The binder covers a broad surface on an antitoxin Xre/MbcA/ParS-like toxin-binding domain-containing protein from Tersicoccus. Helices near the target's N-terminus form one side of this surface, and a later helix, neighbouring loops and the C-terminal tail form the other. The binder is a 65-residue miniprotein that faces it with a helix and three strands. Every structure and binding outcome here is computed from models rather than measured.

Target sequence: MTVPAAPDGGATTEAMLAATRRTVDAIEALGAAARALRVPASPELARAVQHTENRWRRLDEEFGLLTAAEAGIRMGSRNDRAARTRVSSARDSLLGVRRGGRNFYPGFQFDDDGRPRPAVVRLLGTARSIDVTDETLALWLVAPAEALHGRRPVDLLDDADDVDRVEQALISRFGVRW

Starting binder: MKLSKEQLKEFAEQIVQIFKAEDKDLGSSDLEIDIDYHSDKEGSVIEGTVKADGETYNFFIEFPN

This is the structural model for those sequences.
Amino acid sequence: MTVPAAPDGGATTEAMLAATRRTVDAIEALGAAARALRVPASPELARAVQHTENRWRRLDEEFGLLTAAEAGIRMGSRNDRAARTRVSSARDSLLGVRRGGRNFYPGFQFDDDGRPRPAVVRLLGTARSIDVTDETLALWLVAPAEALHGRRPVDLLDDADDVDRVEQALISRFGVRW
Amino acid sequence: MKLSKEQLKEFAEQIVQIFKAEDKDLGSSDLEIDIDYHSDKEGSVIEGTVKADGETYNFFIEFPN
């Protein structure tokens, strides 16, 4: 029995936030966490979640998934607080993915000086204009694409003609509206 | 795994039910789920957002060919 004649107050809200976060974490995590859910994921859904988690792990291993503080420091901020403010202020130009309730910034989007790469900024703008989420874009950029003859978009960002081809491939893959 | 539109819809509904079952225990109506699915020759995707009390959670699930 839950006894508190709790008002519209913090205890219920906090419990709901925790349950929502746990549910998102279970969907993003392997099998054991999913089995803790009141309605467990089917085996097929669990395999898809595992596949997707493996893709995020591979992206992180190759390019890094930087925290807001790490990304901002890479961009030139002196400390964590300034770094997080810089990243928040630059949201229109930064590819950010939300995982486990936190925002991460794939490392491939920064040049050697820590500046957002213009090719990525361009593709981000295009993706957002056709309602492609940042998460979808990030994973697409690092995977071989048939339209690019098995090459990865992320490997084609140094040549302007190649960036044009990548943008066309993005629109062709995701741009159909019904 | 090559999924039909109906199979993708079923998985999307399963995801919705998972979120609703967790929310139902709390007796709250603050949960907002926006979910969509896509399929093409490179694969099938379910993606969306869950909003709870001002927090937004994105999710993305890929079903490989």

Each candidate is built from and compared with the template, the best design up to that point.

The first candidate combines E42D in a loop with F60H in the third strand, and its predicted affinity is higher. Asp42 keeps a hydrogen bond to the backbone of target Glu146 and packs against target Ala145, but gives up the salt bridge to target Arg173. His60 leaves target Thr52, stays against target Leu139 and hydrogen-bonds to target Thr136, which phenylalanine cannot do. A polar ring may suit this partly polar patch, although the two effects cannot be separated. The candidate becomes the template.

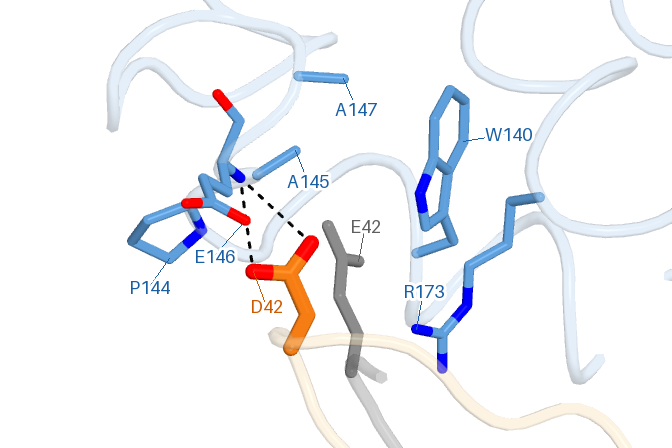
E42D near target Ala145, Glu146 and Arg173, with the old side chain gray, the new one orange and target residues blue. Here and below, any dashes link polar atoms that lie close in one sampled model; a bond that most other predictions lack is treated as absent in the text.

With Q14E alone, in the helix, predicted affinity is higher again. The template's glutamine hydrogen-bonds to the backbone of target Ser42 and rests on target Leu45, and glutamate adds a bond to the serine side chain. Glutamine makes that bond in the starting model too, so the advantage may lie in carboxylate being a stronger acceptor. Glu14 is carried forward.

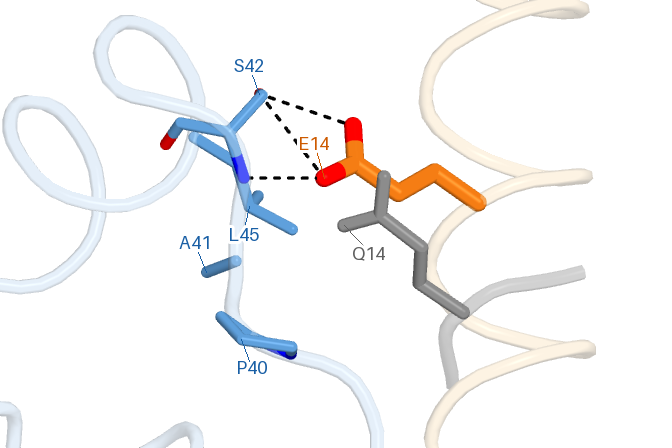
Q14E beside target Ser42 and Leu45.

E22I in the helix, D36K in the first strand and V45F in the second together give higher predicted affinity. Ile22 loses the glutamate's bond to the backbone of target Arg38 and only grazes target Ala26 and Leu37. Lys36 replaces a salt bridge to target Arg177 with a like-charge pairing. Where valine hardly reaches target Arg173, however, Phe45 lies against Arg173, Phe174 and Arg177, and binder Tyr37 gains a backbone hydrogen bond with target Trp178. A closer fit to the tail plausibly outweighs the losses, and all three edits enter the template.

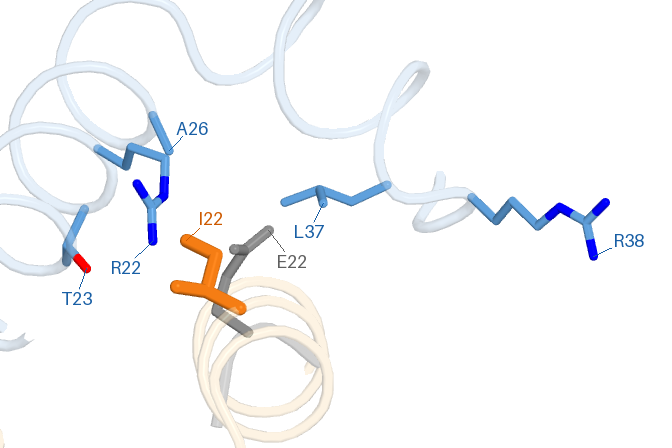
E22I near target Ala26, Leu37 and Arg38.

The helix edit L26E leaves predicted affinity essentially unchanged. Leucine only brushes target Arg22, and glutamate finds no lasting partner, so there seems to be little to lose or gain. The template keeps leucine.

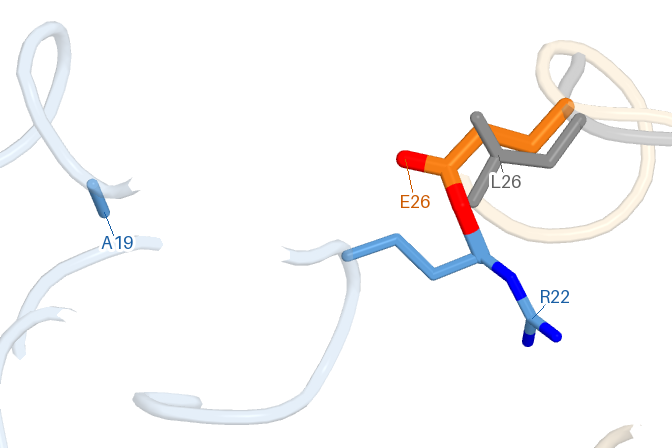
L26E near target Ala19 and Arg22.

For F11Y and I15V in the helix, K41E in the loop and A52I in the second strand, predicted affinity is higher. Tyr11 keeps target Glu44 but releases Leu45, while Val15 touches target Leu30 as well as Leu45. Ile52 packs on target Thr23, whereas alanine meets target Met1. Glu41 turns a salt bridge with target Glu146 into a like-charge contact, which hardly explains a gain, so the hydrophobic packing may be responsible. The four edits are adopted together.

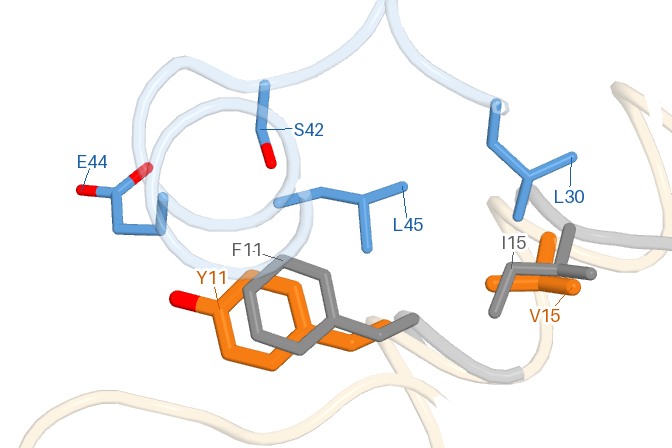
F11Y and I15V beside target Leu30, Glu44 and Leu45.

When I18A, F19Y and L26F in the helix join Y37K in the first strand, predicted affinity is far lower. Ala18 no longer reaches target Leu30 and Ala34, Tyr19 loses target Ile27, and Phe26 loses the leucine's contact in this template with target Ala19. Lys37 keeps neither the packing nor the backbone bond with target Trp178. Weakening both sides of the interface at once probably accounts for the large drop, and the edits are discarded.

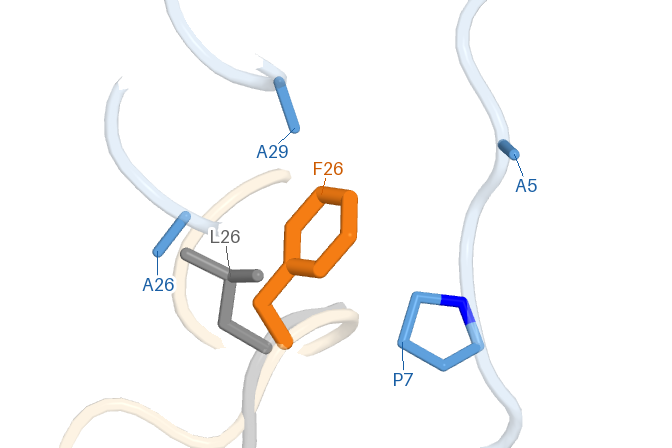
L26F near target Ala26 and Ala29, with the old binder laid onto the new pose.

Combining L26E with the strand edits H38F and E47M gives lower predicted affinity. Glu26 again has no partner, and Phe38 moves from target Val176 and Arg177 to Phe174. Met47 packs on target Val132, Thr133 and Thr136, but cannot reproduce the glutamate's hydrogen bonds to those threonines or its salt bridge to target Arg177. Packing appears a poor substitute for this polar network, so the template stands.

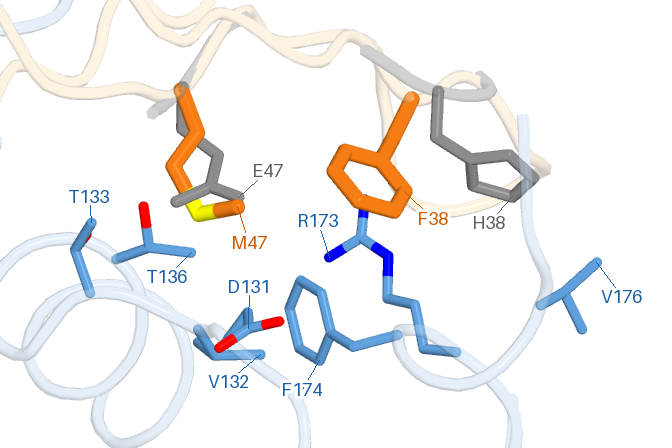
E47M and H38F near target Thr133, Thr136, Phe174 and Val176.

Y11R and E14L in the helix, with P64I near the binder's C-terminus, result in lower predicted affinity. Arg11 rests on target Glu44 as tyrosine does, without a salt bridge, and Ile64 keeps target His51 but loses Ala48. Leu14 still packs on target Ser42 and Leu45 but cannot hydrogen-bond to the serine, a likely cost. None is retained.

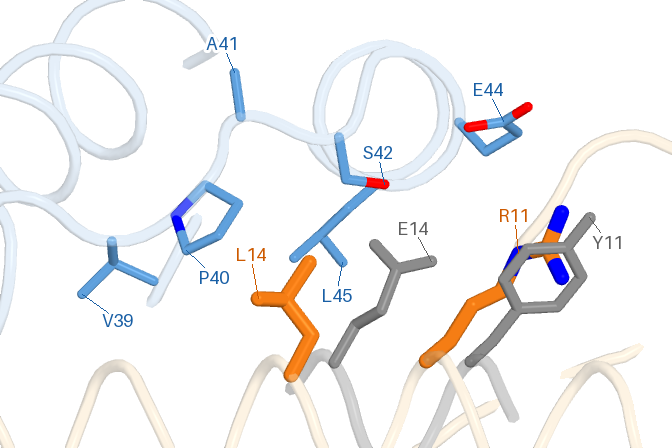
E14L and Y11R beside target Ser42, Glu44 and Leu45.

The candidate carrying E14Q, the loop edit S28A, H38F and E47Q has lower predicted affinity. Gln14 preserves the bonds to target Ser42, and position 28 makes no stable contact either way. Phe38 shifts to target Phe174 and Trp178. Gln47 still bonds to target Thr133 and Thr136, but the salt bridge to target Arg177 disappears, as does the backbone bond from binder Tyr37. Charge may therefore matter beyond hydrogen bonding, and the template is unchanged.

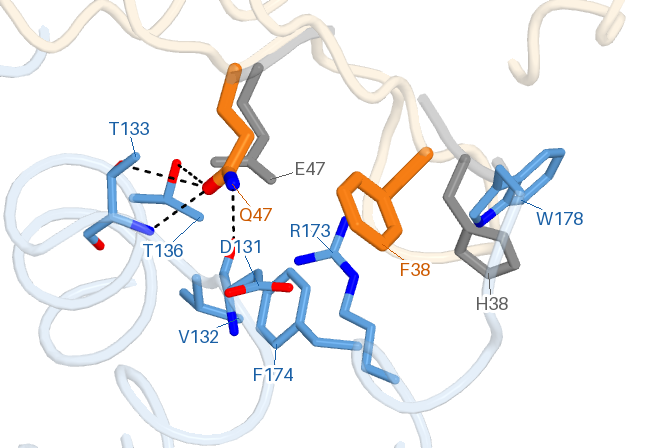
E47Q and H38F near target Thr133, Thr136, Phe174 and Trp178.

Pairing D40S in the first strand with F63M in the third makes predicted affinity much lower. Ser40 reduces a salt bridge with target Arg173 to a hydrogen bond and packing, while Met63 touches target Ala48 as phenylalanine does. Binder His38 and Phe45 also lose contacts with the tail. Either the missing charge or the missing ring could be responsible, and both edits are dropped.

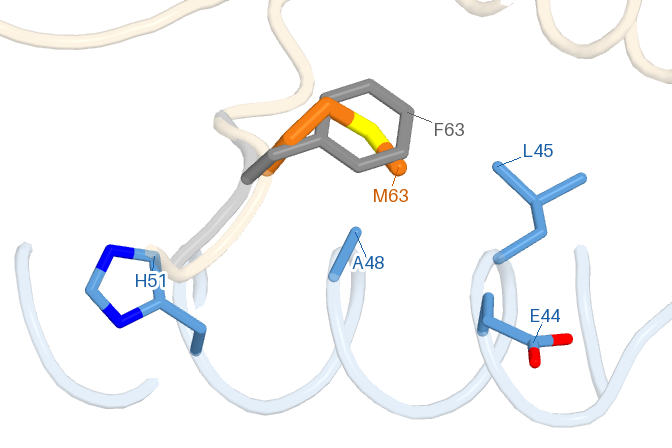
F63M near target Ala48 and His51.

With F19M, S39G in the first strand, D42N and F63M, predicted affinity is far lower. Met19 keeps target Leu30 but loses Ile27, and Gly39 gives up a faint contact with target Trp178. Asn42 retains the bond to the backbone of target Glu146 but leaves Ala145, and Met63 stays on target Ala48. These modest changes do not fully explain so large a fall, though flexible methionines and glycine may hold the binder's shape less well. The template remains.

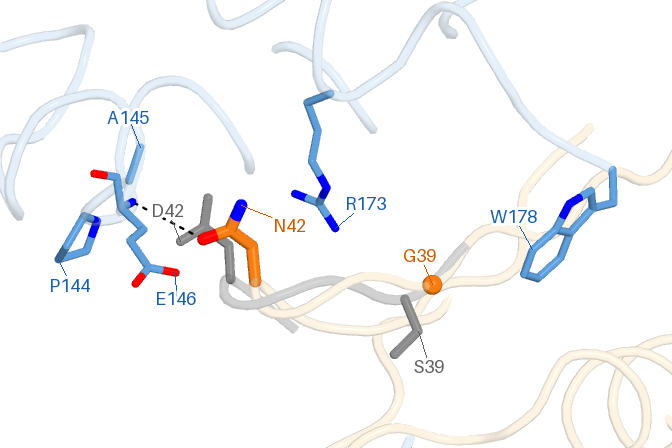
D42N and S39G near target Ala145, Glu146 and Trp178.

E14D and A21S in the helix, together with E41D and F45N, yield lower predicted affinity. The shorter Asp14 loses the hydrogen bonds to target Ser42, and Asn45 only skims target Thr136 and Phe174 where the ring packs broadly on the tail. Ser21, like alanine, hardly touches the target, and Asp41 stays beside target Glu146. Lost reach at positions 14 and 45 is the likeliest cause, and the candidate is set aside.

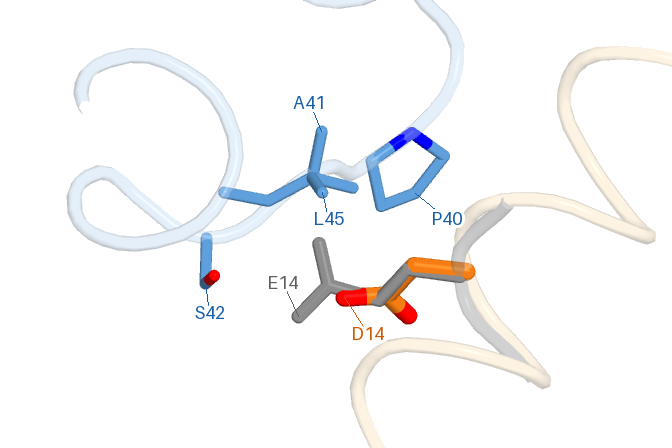
E14D beside target Ser42 and Leu45.

Predicted affinity is much lower when Y11H and I18L accompany F59N and I61F in the third strand. His11 keeps target Glu44, while Leu18 exchanges target Ala34 for Val39. Phe61 holds target Leu30 but trades Leu45 and Ala48 for Val49, suggesting that a ring fits poorly between these helices. Position 59 has little target contact either way, so asparagine may instead disturb the binder's own packing. Nothing is carried forward.

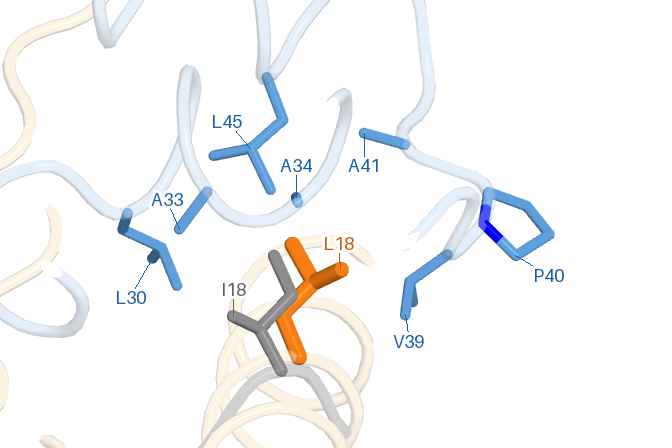
I18L among target Leu30, Ala34 and Val39.

A candidate with K20E in the helix and Y37F, E47Q and Y57R in the strands shows lower predicted affinity. Position 20 remains out of contact. Phe37 loses target Trp178, and Gln47 loses the salt bridge to target Arg177. Tyr57 covers target Thr23, Val24, Ile27 and Arg98, whereas arginine keeps only Arg98, with possible repulsion between the positive charges. The template is kept.

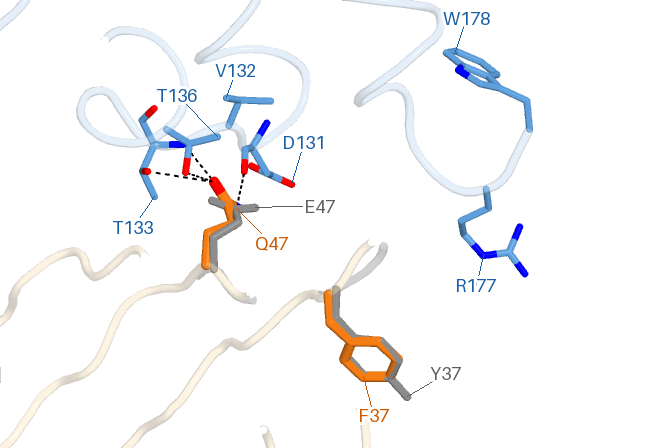
E47Q and Y37F near target Thr133, Thr136, Arg177 and Trp178.

On its own, F63I gives lower predicted affinity. Phenylalanine packs on target Ala48, but isoleucine only grazes Ala48 and His51. A broad ring seems to cover this small helix residue better, which also fits the results for the candidates containing Met63. Phe63 stays.

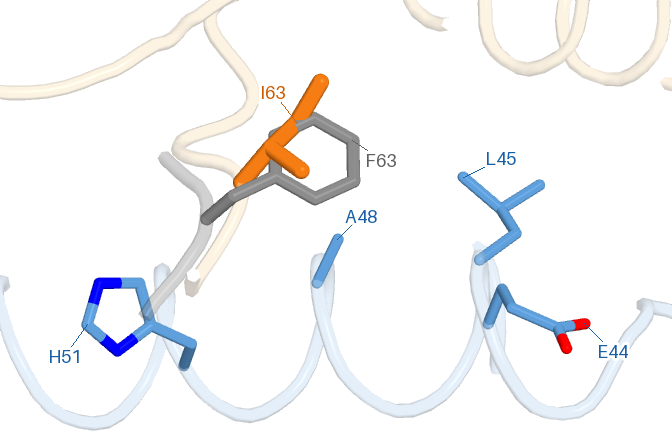
F63I near target Ala48 and His51.

Y37F, E47Q and Y57R, now joined by I52A, leave predicted affinity lower. Phe37 scarcely meets target Trp178, Gln47 again lacks the salt bridge, and Ala52 loses target Thr23. Arg57 bonds to the backbone of target Thr23 and touches Val24, but misses Ile27 and remains near Arg98. The new bond apparently does not offset the losses, and the edits are not adopted.

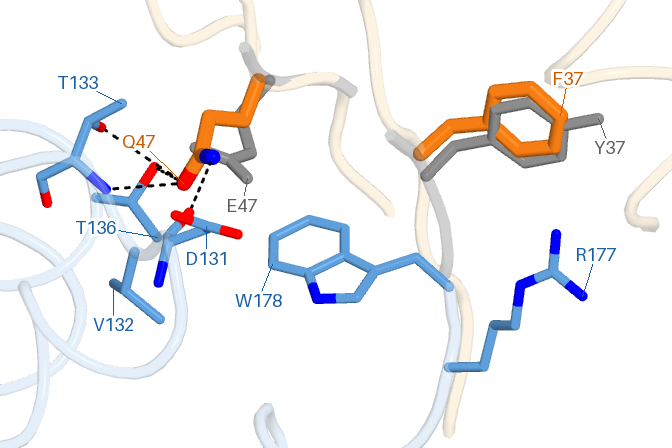
E47Q and Y37F beside target Val132, Thr133, Arg177 and Trp178.

With D25G in the helix, K36T and H60Q, predicted affinity is lower. Gly25 loses a salt bridge to target Arg22 and packing on target Leu37, while Thr36 moves from target Arg177 to Trp178. Gln60 touches target Glu135 and Thr136 but lacks the histidine's hydrogen bond and its contact with target Leu139. Binder Glu47 also loses its bonds to target Thr133. These polar losses probably contribute, and the template stands.

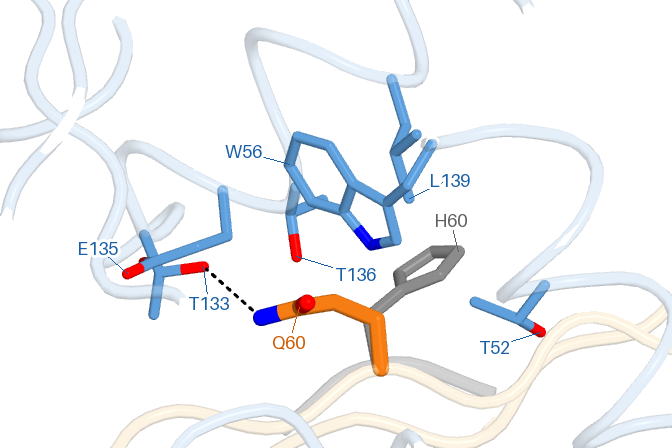
H60Q near target Glu135, Thr136 and Leu139.

The best design overall is the fifth candidate, which carries F11Y, Q14E, I15V, E22I, D36K, K41E, E42D, V45F, A52I and F60H. Its modelled interface is confident, and its predicted affinity is far higher than that of the starting binder.

Final binder: MKLSKEQLKEYAEEVVQIFKAIDKDLGSSDLEIDIKYHSDEDGSFIEGTVKIDGETYNFHIEFPN

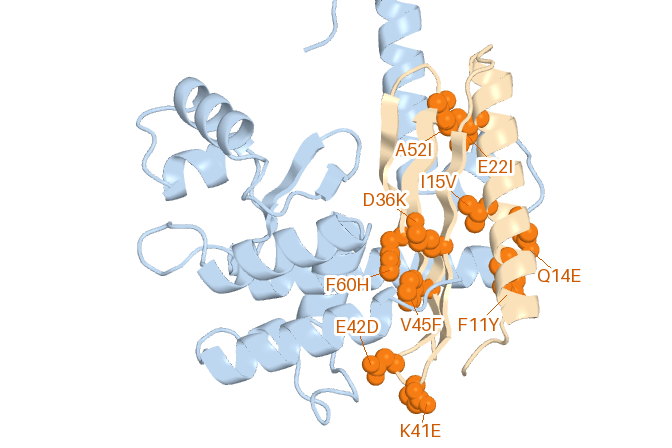
The whole final complex, with the target pale blue, the binder pale orange and side chains that differ from the start as orange spheres.

Against the target's N-terminal helices, the predictions favor aliphatic side chains at binder positions 15, 18, 52 and 61 and aromatic rings at 19, 57 and 63. Against its tail they favor Tyr37, His38 and Phe45. The preferred polar contacts join binder Glu14 to target Ser42, His60 to target Thr136, and Glu47 to target Thr133, Thr136 and Arg177, with binder Asp25 and Asp40 facing target Arg22 and Arg173. They disfavor shortening or neutralizing these acids, shrinking the hydrophobic side chains at 18, 45 and 52, adding a ring at 61 and placing arginine beside target Arg98. Only the preferences for Glu14 and Phe63 rest on single edits, and the others are inferred from edits made in combination.